Scientist: The target is a TonB-dependent receptor from Maribacter: MKQLLFVFLFVVFYNVSAQSNGVLSGKVLDAEIYNEPLLMASLSLKGTPWKAQTNFNGNFEITEVTPGRYTLQISFLGYETVEVPVEIKDGERLDVLQSLKAKSLPTLPASVVSAKEDYATDSQISGFKK

The starting minibinder is: SLEKMFRYLFQLERIVNIYFPDHPDVREEFRERVEKAEEARDDEKKAIELVIDIFEFLLDAKETNGIDEEQFIEFLEVLKRYFKKKLNQ

Co-folded model of the target and the binder:
């Protein structure tokens, strides 16, 4: 009877120590458009079959991820790929928030939008001053 | 909303510039079509139809230079499907 109780406690303890799958979720934003949600960004845990894409709200979810350390690769058409080290703990829901920047384009400098905003605020006011 | 629609067109403009670097005719036609859709802003149904026409124009523009041409096509098909659903609402 005591050996059966000990074996039962070992089995219960072993089952409590058994890994349970985690969830990696989050949001991907577009740094080029004031951090608006980024649609259809691709997410993968490098070297694994776990993948997802962001929806119209920039949200993603990767379920059934075994506990471990991974590199989350986030990519999108014409944007710089970002790699984020993540650790998924037993039964954990881990949330990440990542913003992607567009690759540099030689014909469309990113500063044009910022300069335009500055000029619209300052130039219009100066133009009317007498 | 129409504001989200035009935000997706700004994302798409960057992608068009990457996928058609040697085709200023395609890039110019894209910009002209976006301007026409913006001019129709007060008529939501017409604006959405014009935006769907932009996606069809790009899908027909077979001179892509992009790596991941299949991903580009999939992106356009997803947007087209989304806005067709909104057109029926």
């Amino acid at each position: 009877m005591k050996q059966l109780l000990f074996v039962f406690l070992f089995v219960v303890f072993y089952n409590v120590s058994a890994q349970s799958n985690g969830v990696l979720s989050g949001k991907v934003l577009d740094a080029e458009i004031y951090n608006e949600p980024l649609l259809m960004a691709s997410l993968s845990l490098k070297g694994t079959p776990w993948k997802a894409q962001t929806n119209f709200n920039g949200n993603f979810e990767i379920t059934e991820v075994t506990p471990g350390r991974y590199t989350l690769q986030i990519s999108f058409l014409g944007y710089e790929t970002v790699e984020v080290p993540v650790e998924i703990k037993d039964g954990e829901r881990l949330d990440v928030l990542q913003s992607l920047k567009a690759k540099s384009l030689p014909t469309l400098p990113a500063s044009v939008v910022s300069a335009k905003e500055d000029y619209a605020t300052d130039s219009q006011i100066s133009g009317f001053k007498k | 909303s129409l504001e989200k629609m035009f935000r997706y067109l700004f994302q798409l403009e960057r992608i068009v510039n990457i996928y058609f670097p040697d085709h200023p005719d395609v890039r110019e036609e894209f910009r002209e079509r976006v301007e026409k859709a913006e001019e129709a802003r007060d008529d939501e149904k017409k604006a959405i139809e014009l935006v769907i026409d932009i996606f069809e124009f790009l899908l027909d523009a077979k001179e892509t230079n992009g790596i991941d041409e299949e991903q580009f096509i999939e992106f356009l098909e997803v947007l087209k499907r989304y806005f067709k659903k909104k057109l029926n609402q």

Colleague: All structures and mutation effects here are inferred computationally, not measured.

Scientist: How is binding affected by I18E and Y82R?

Colleague: Negatively, the prediction says. Binder I18 in helix 1 rests against target G78 and L105, and Y82 in helix 4 against target F56. Charges probably suit these nonpolar neighbours poorly, though the variant cannot be placed reliably.

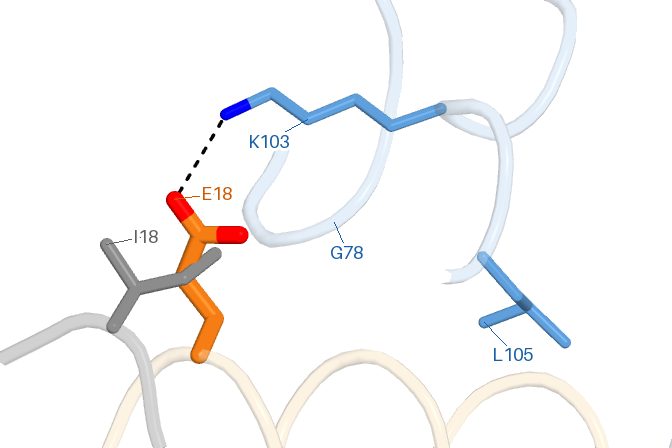
I18E near target G78, K103 and L105, with the old side chain gray, the new one orange and target residues blue. Dashes in these pictures mark polar contacts in a single prediction; some don't hold up in repeat predictions, and the text doesn't count them.

Scientist: Sort K4R, Y19N, D68G and Q71E, together, into a bin: stronger, weaker or unchanged.

Colleague: Weaker, as modelled, with no dependable binding position. Originally, binder Y19 and Q71 lean on target L77, and Q71 hydrogen-bonds to target S42, while K4 and D68 only graze the receptor. Surrounding that leucine with more polar groups may be the cost.

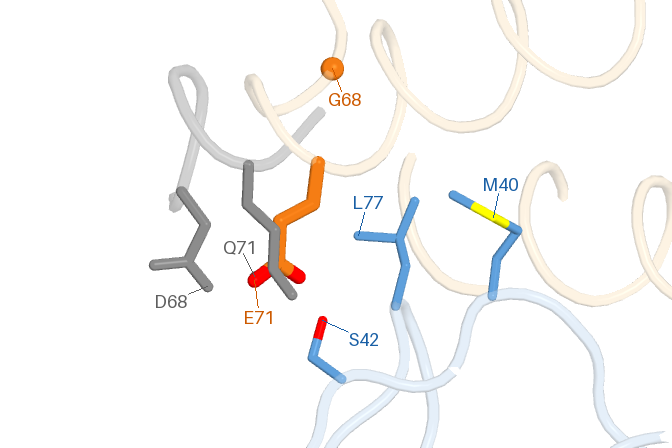
Q71E and D68G with target M40, S42 and L77.

Scientist: Would you expect R7F and F75Y to help the starting design engage the target?

Colleague: Yes, they should help greatly, making this the best design so far. In helix 1, F7 trades arginine's salt bridge with target E36 for packing against I33 and E36. In helix 4, Y75 keeps its predecessor's contacts with target L39, M40, F76 and L77. The binder shifts, its K4 hydrogen-bonding to the target F56 backbone and its Q11 reaching target F76. Extra nonpolar burial may help, but neither mutation is tested alone.

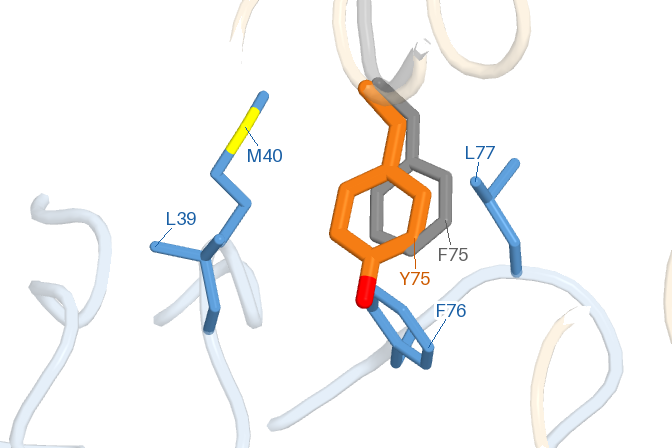
F75Y among target L39, M40, F76 and L77.

Scientist: What does adding I15V and Y82V do to the strength of the complex?

Colleague: It is predicted to weaken it sharply, leaving the docking uncertain. Binder I15 in helix 1 meets target F76, and Y82 meets target F56. Valine may be too short to reach one or both rings.

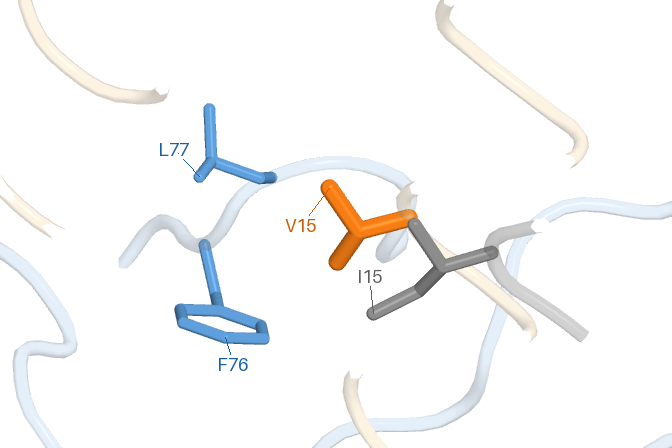
I15V beside target F76 and L77.

Scientist: How is binding affected by Q11K, P21G, F72H and E74H?

Colleague: Very negatively, by prediction. Beforehand, binder Q11 contacts target F76, E74 contacts target M40, and F72 brushes target L77. Loop residue P21 has no lasting contact, although glycine could loosen the fold. Without a trustworthy new arrangement, the cause stays open.

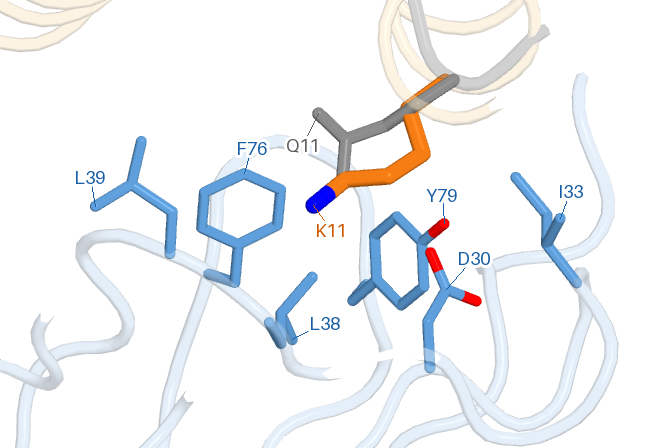
Q11K with target D30, I33, L38, F76 and Y79.

Scientist: Which bin for R14M with Y82N: stronger, weaker or unchanged?

Colleague: Much weaker, as computed, and not reliably docked. Binder R14 in helix 1 lies along target A102 and L105, and methionine removes its charge and some reach. Asparagine removes the ring facing target F56. This step cannot separate the two.

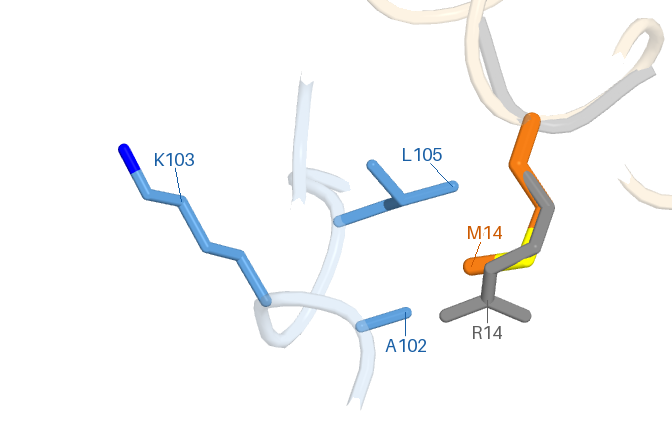
R14M near target A102, K103 and L105.

Scientist: Briefly, what is the expected effect of P24A with Y82N?

Colleague: Essentially none is expected, so neither is kept. Binder position 24 in helix 2 lets go of target E117, N82 still meets target F56, and a shift brings binder F10 onto target I33. Since Y82N is tolerated here, R14M looks the likelier problem in the previous step.

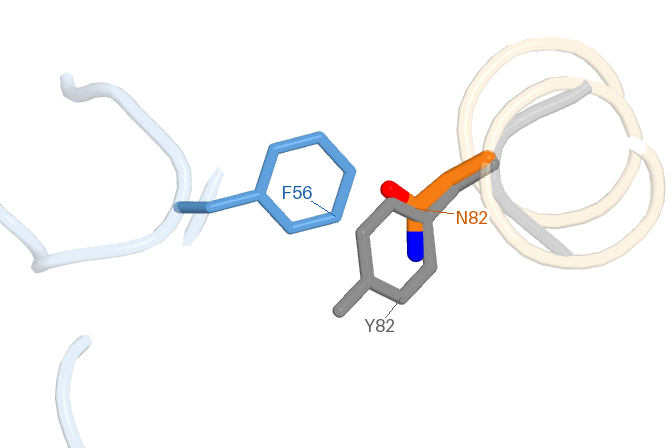
Y82N beside target F56.

Scientist: Would you expect R14D and Y75L to help engagement?

Colleague: No, they should hinder it badly, and no clear binding position emerges. Short, acidic aspartate is unlikely to replace arginine along target A102 and L105, and leucine may underfill the space among target L39, M40, F76 and L77.

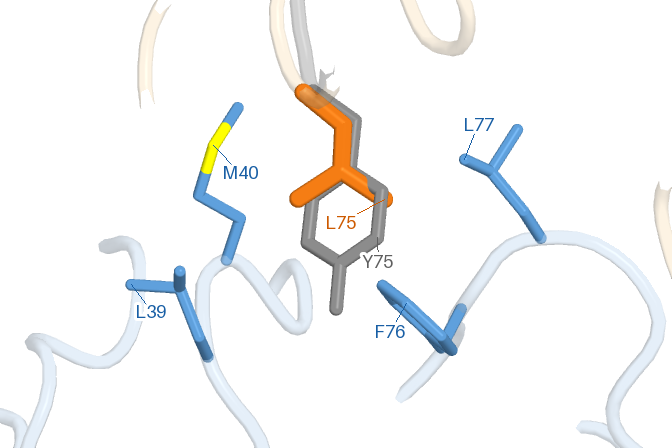
Y75L among target L39, M40, F76 and L77.

Scientist: What do Q11R and Y82H do to the complex?

Colleague: They strengthen it in the prediction, and both join the best design so far. Where binder Q11 rested on target F76, R11 forms a salt bridge with target D30, lies against I33, L38, F76 and Y79, and hydrogen-bonds to the P37 backbone. Its long chain and charged tip seem suited to an acid amid nonpolar residues. Binder H82 retains target F56.

The binder also shifts: F7 gains target Y34, F10 gains target I33, I18 loses target L105, and K4 swaps its backbone hydrogen bond for a salt bridge with target E36. The improvement belongs to the pair.

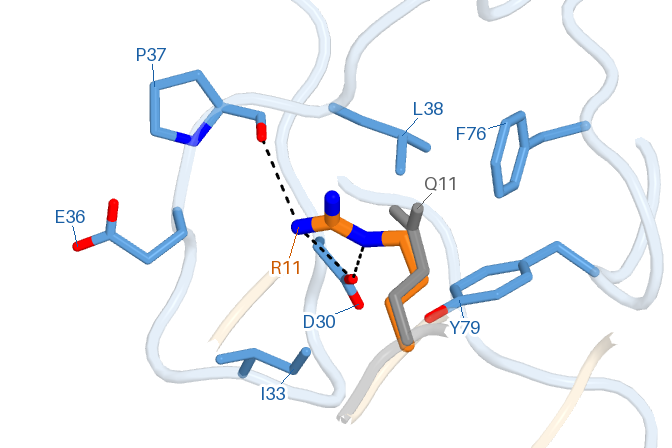
Q11R with target D30, I33, P37, L38, F76 and Y79.

Scientist: How is binding affected by E3D, E13V, E38D and L79K?

Colleague: Very negatively, as modelled, with no credible placement. Of these, only binder L79 in helix 4 has a steady partner, target L39. Putting a charge against that leucine is a plausible cause, though unproven.

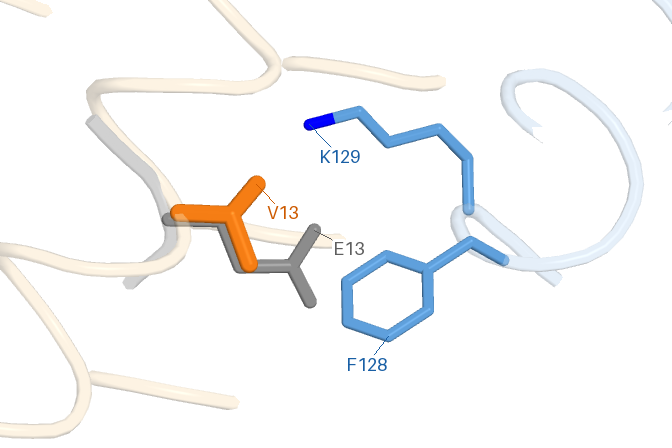
E13V with target F128 and K129.

Scientist: Stronger, weaker or unchanged with L9Y, Y19F, V34D and V78I?

Colleague: Far weaker, by prediction. The binder moves, F19 sits more firmly on target L77 than tyrosine did, and I78 keeps target M40 but loses F56. Binder positions 9 and 34 make no steady target contact. Aspartate at 34 might destabilise helix 2, but the contacts hardly explain so large a drop.

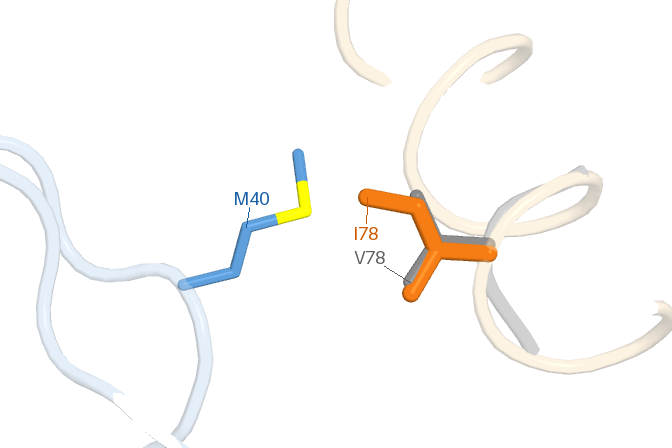
V78I beside target M40.

Scientist: In short, what should F10K, E13K, E69Q and E74Q do?

Colleague: They are expected to enhance binding, and all are carried forward. Binder K10 keeps target I33, position 74 eases away from target M40, and positions 13 and 69 still lack steady partners. Binder F72 now settles on target L77. A more positive binder may suit acidic target residues such as D30, E32 and E36, though no new salt bridge shows this.

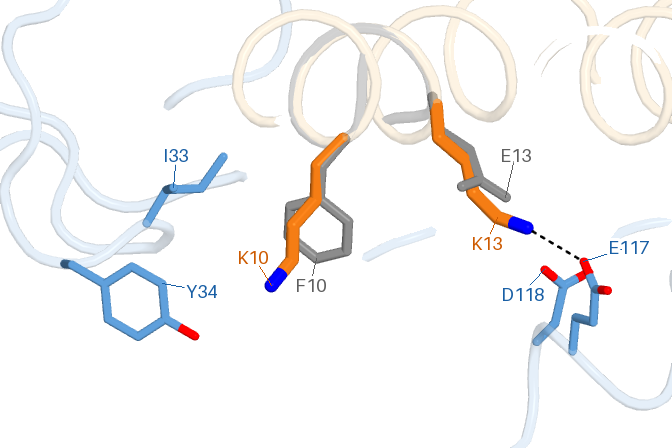
F10K and E13K with target I33, Y34, E117 and D118.

Scientist: Would you expect Y19L and V78T to help engagement?

Colleague: No, predicted engagement seems unaffected, so they are left out. Binder position 19 loses target L77 while I18 regains target L105. Threonine, shaped much like valine, preserves the contacts with target M40 and F56.

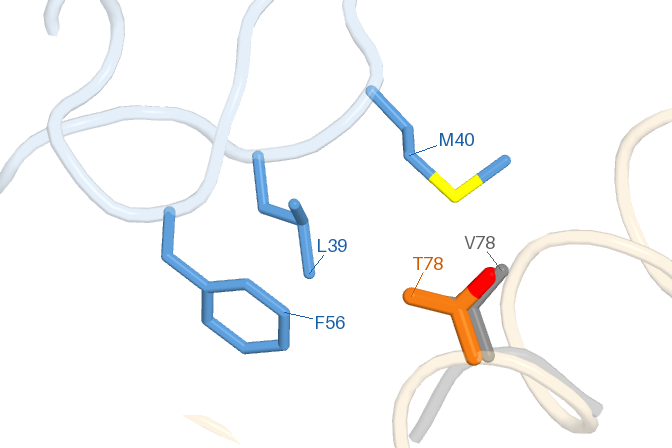
V78T with target L39, M40 and F56.

Scientist: What do R11A, R14Q, R27Q and L79I do to the complex?

Colleague: They weaken it severely in the prediction, leaving its geometry unresolved. Alanine cannot reproduce binder R11's salt bridge to target D30 or its surrounding packing. Binder R14 and R27 had rested on target A102 and L108 respectively, while L79 only skimmed target L39 and F56. Losing the arginines' reach and charge probably matters.

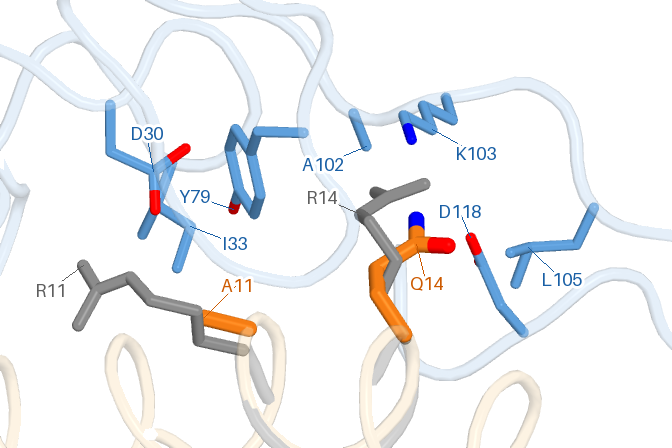
R11A and R14Q with target D30, I33, Y79 and A102.

Scientist: How is binding affected by K4R and I15F?

Colleague: Negatively, as computed. Binder R4 turns a glancing contact with target E36 into a salt bridge and hydrogen-bonds to the F56 backbone. Binder F15 keeps target F76 and L77, but I18 loses target G78 and F72 loses target L77. The bulkier ring may push these neighbours away.

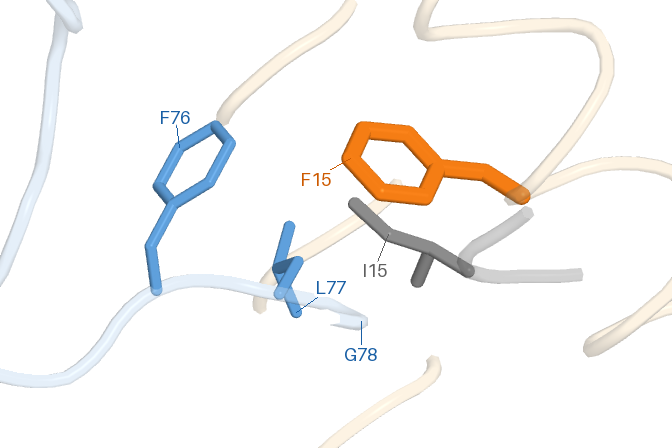
I15F beside target F76, L77 and G78.

Scientist: Which bin for R11K, P24M, R31Q and Q71A?

Colleague: Weaker, by prediction. In a shifted complex, binder K11 still pairs with target D30 and hydrogen-bonds to the P37 backbone, but misses F76 and Y79. Binder A71 scarcely reaches target L77, and F72 loses it. Positions 24 and 31 have no stable partners either way. The salt bridge apparently cannot offset the lost packing.

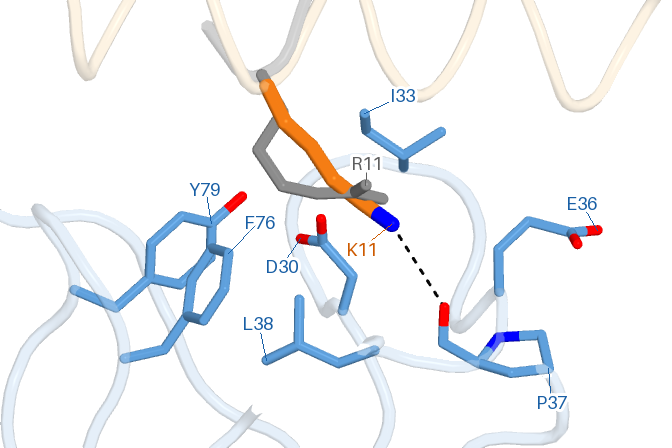
R11K with target D30, I33, P37, L38, F76 and Y79.

Scientist: What is the expected effect of E35K and A37V?

Colleague: No real effect is expected, and they are not kept. Both lie in binder helix 2 without persistent target contacts, although binder I18 picks up target L105.

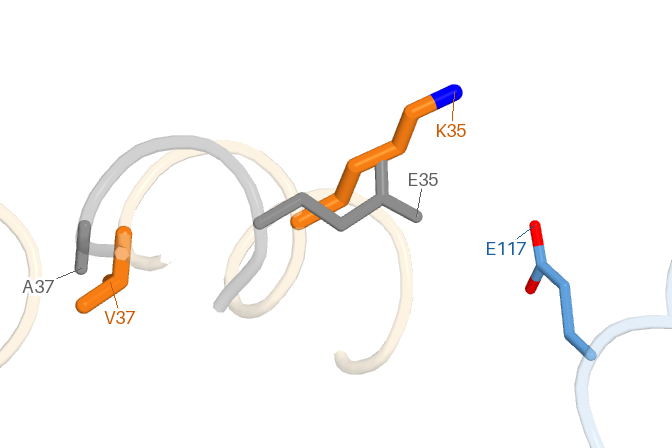
E35K and A37V with target E117.

Scientist: Which design is best overall?

Colleague: The one carrying R7F, F10K, Q11R, E13K, E69Q, E74Q, F75Y and Y82H. It has a confidently modelled interface and is predicted to bind far better than the start: SLEKMFFYLKRLKRIVNIYFPDHPDVREEFRERVEKAEEARDDEKKAIELVIDIFEFLLDAKETNGIDQEQFIQYLEVLKRHFKKKLNQ

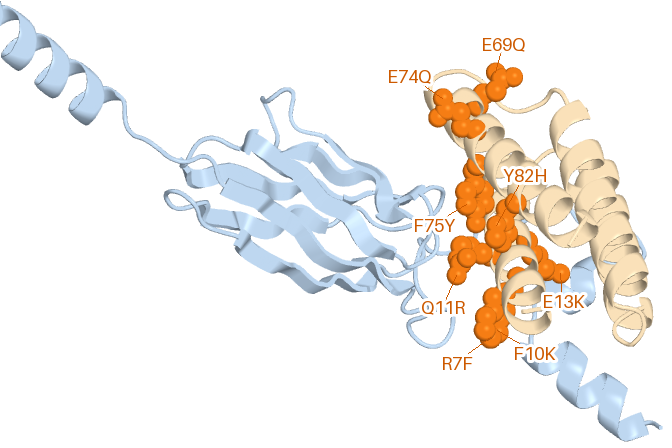
The final complex, with the target pale blue, the binder pale orange and side chains that differ from the start as orange spheres.

Scientist: What does this target want from a binder?

Colleague: The predictions favor a largely nonpolar face on helices 1 and 4, with arginine at binder position 11 reaching both target D30 and the rings of F76 and Y79. They favor aromatics at 7, against target I33 and Y34, and at 75, among target L39, M40, F76 and L77. Isoleucines at 15 and 18, with Q71 and F72, cover the target's F76 to G78 loop, while binder R14 lies along target A102.

Position 82 tolerates histidine or asparagine, 78 tolerates threonine, and a less acidic surface appears useful. The predictions disfavor designs that put charges at 18 or 79, shorten 11, 14 or 75, or resize 15, although each preference is inferred from mutations made in combination.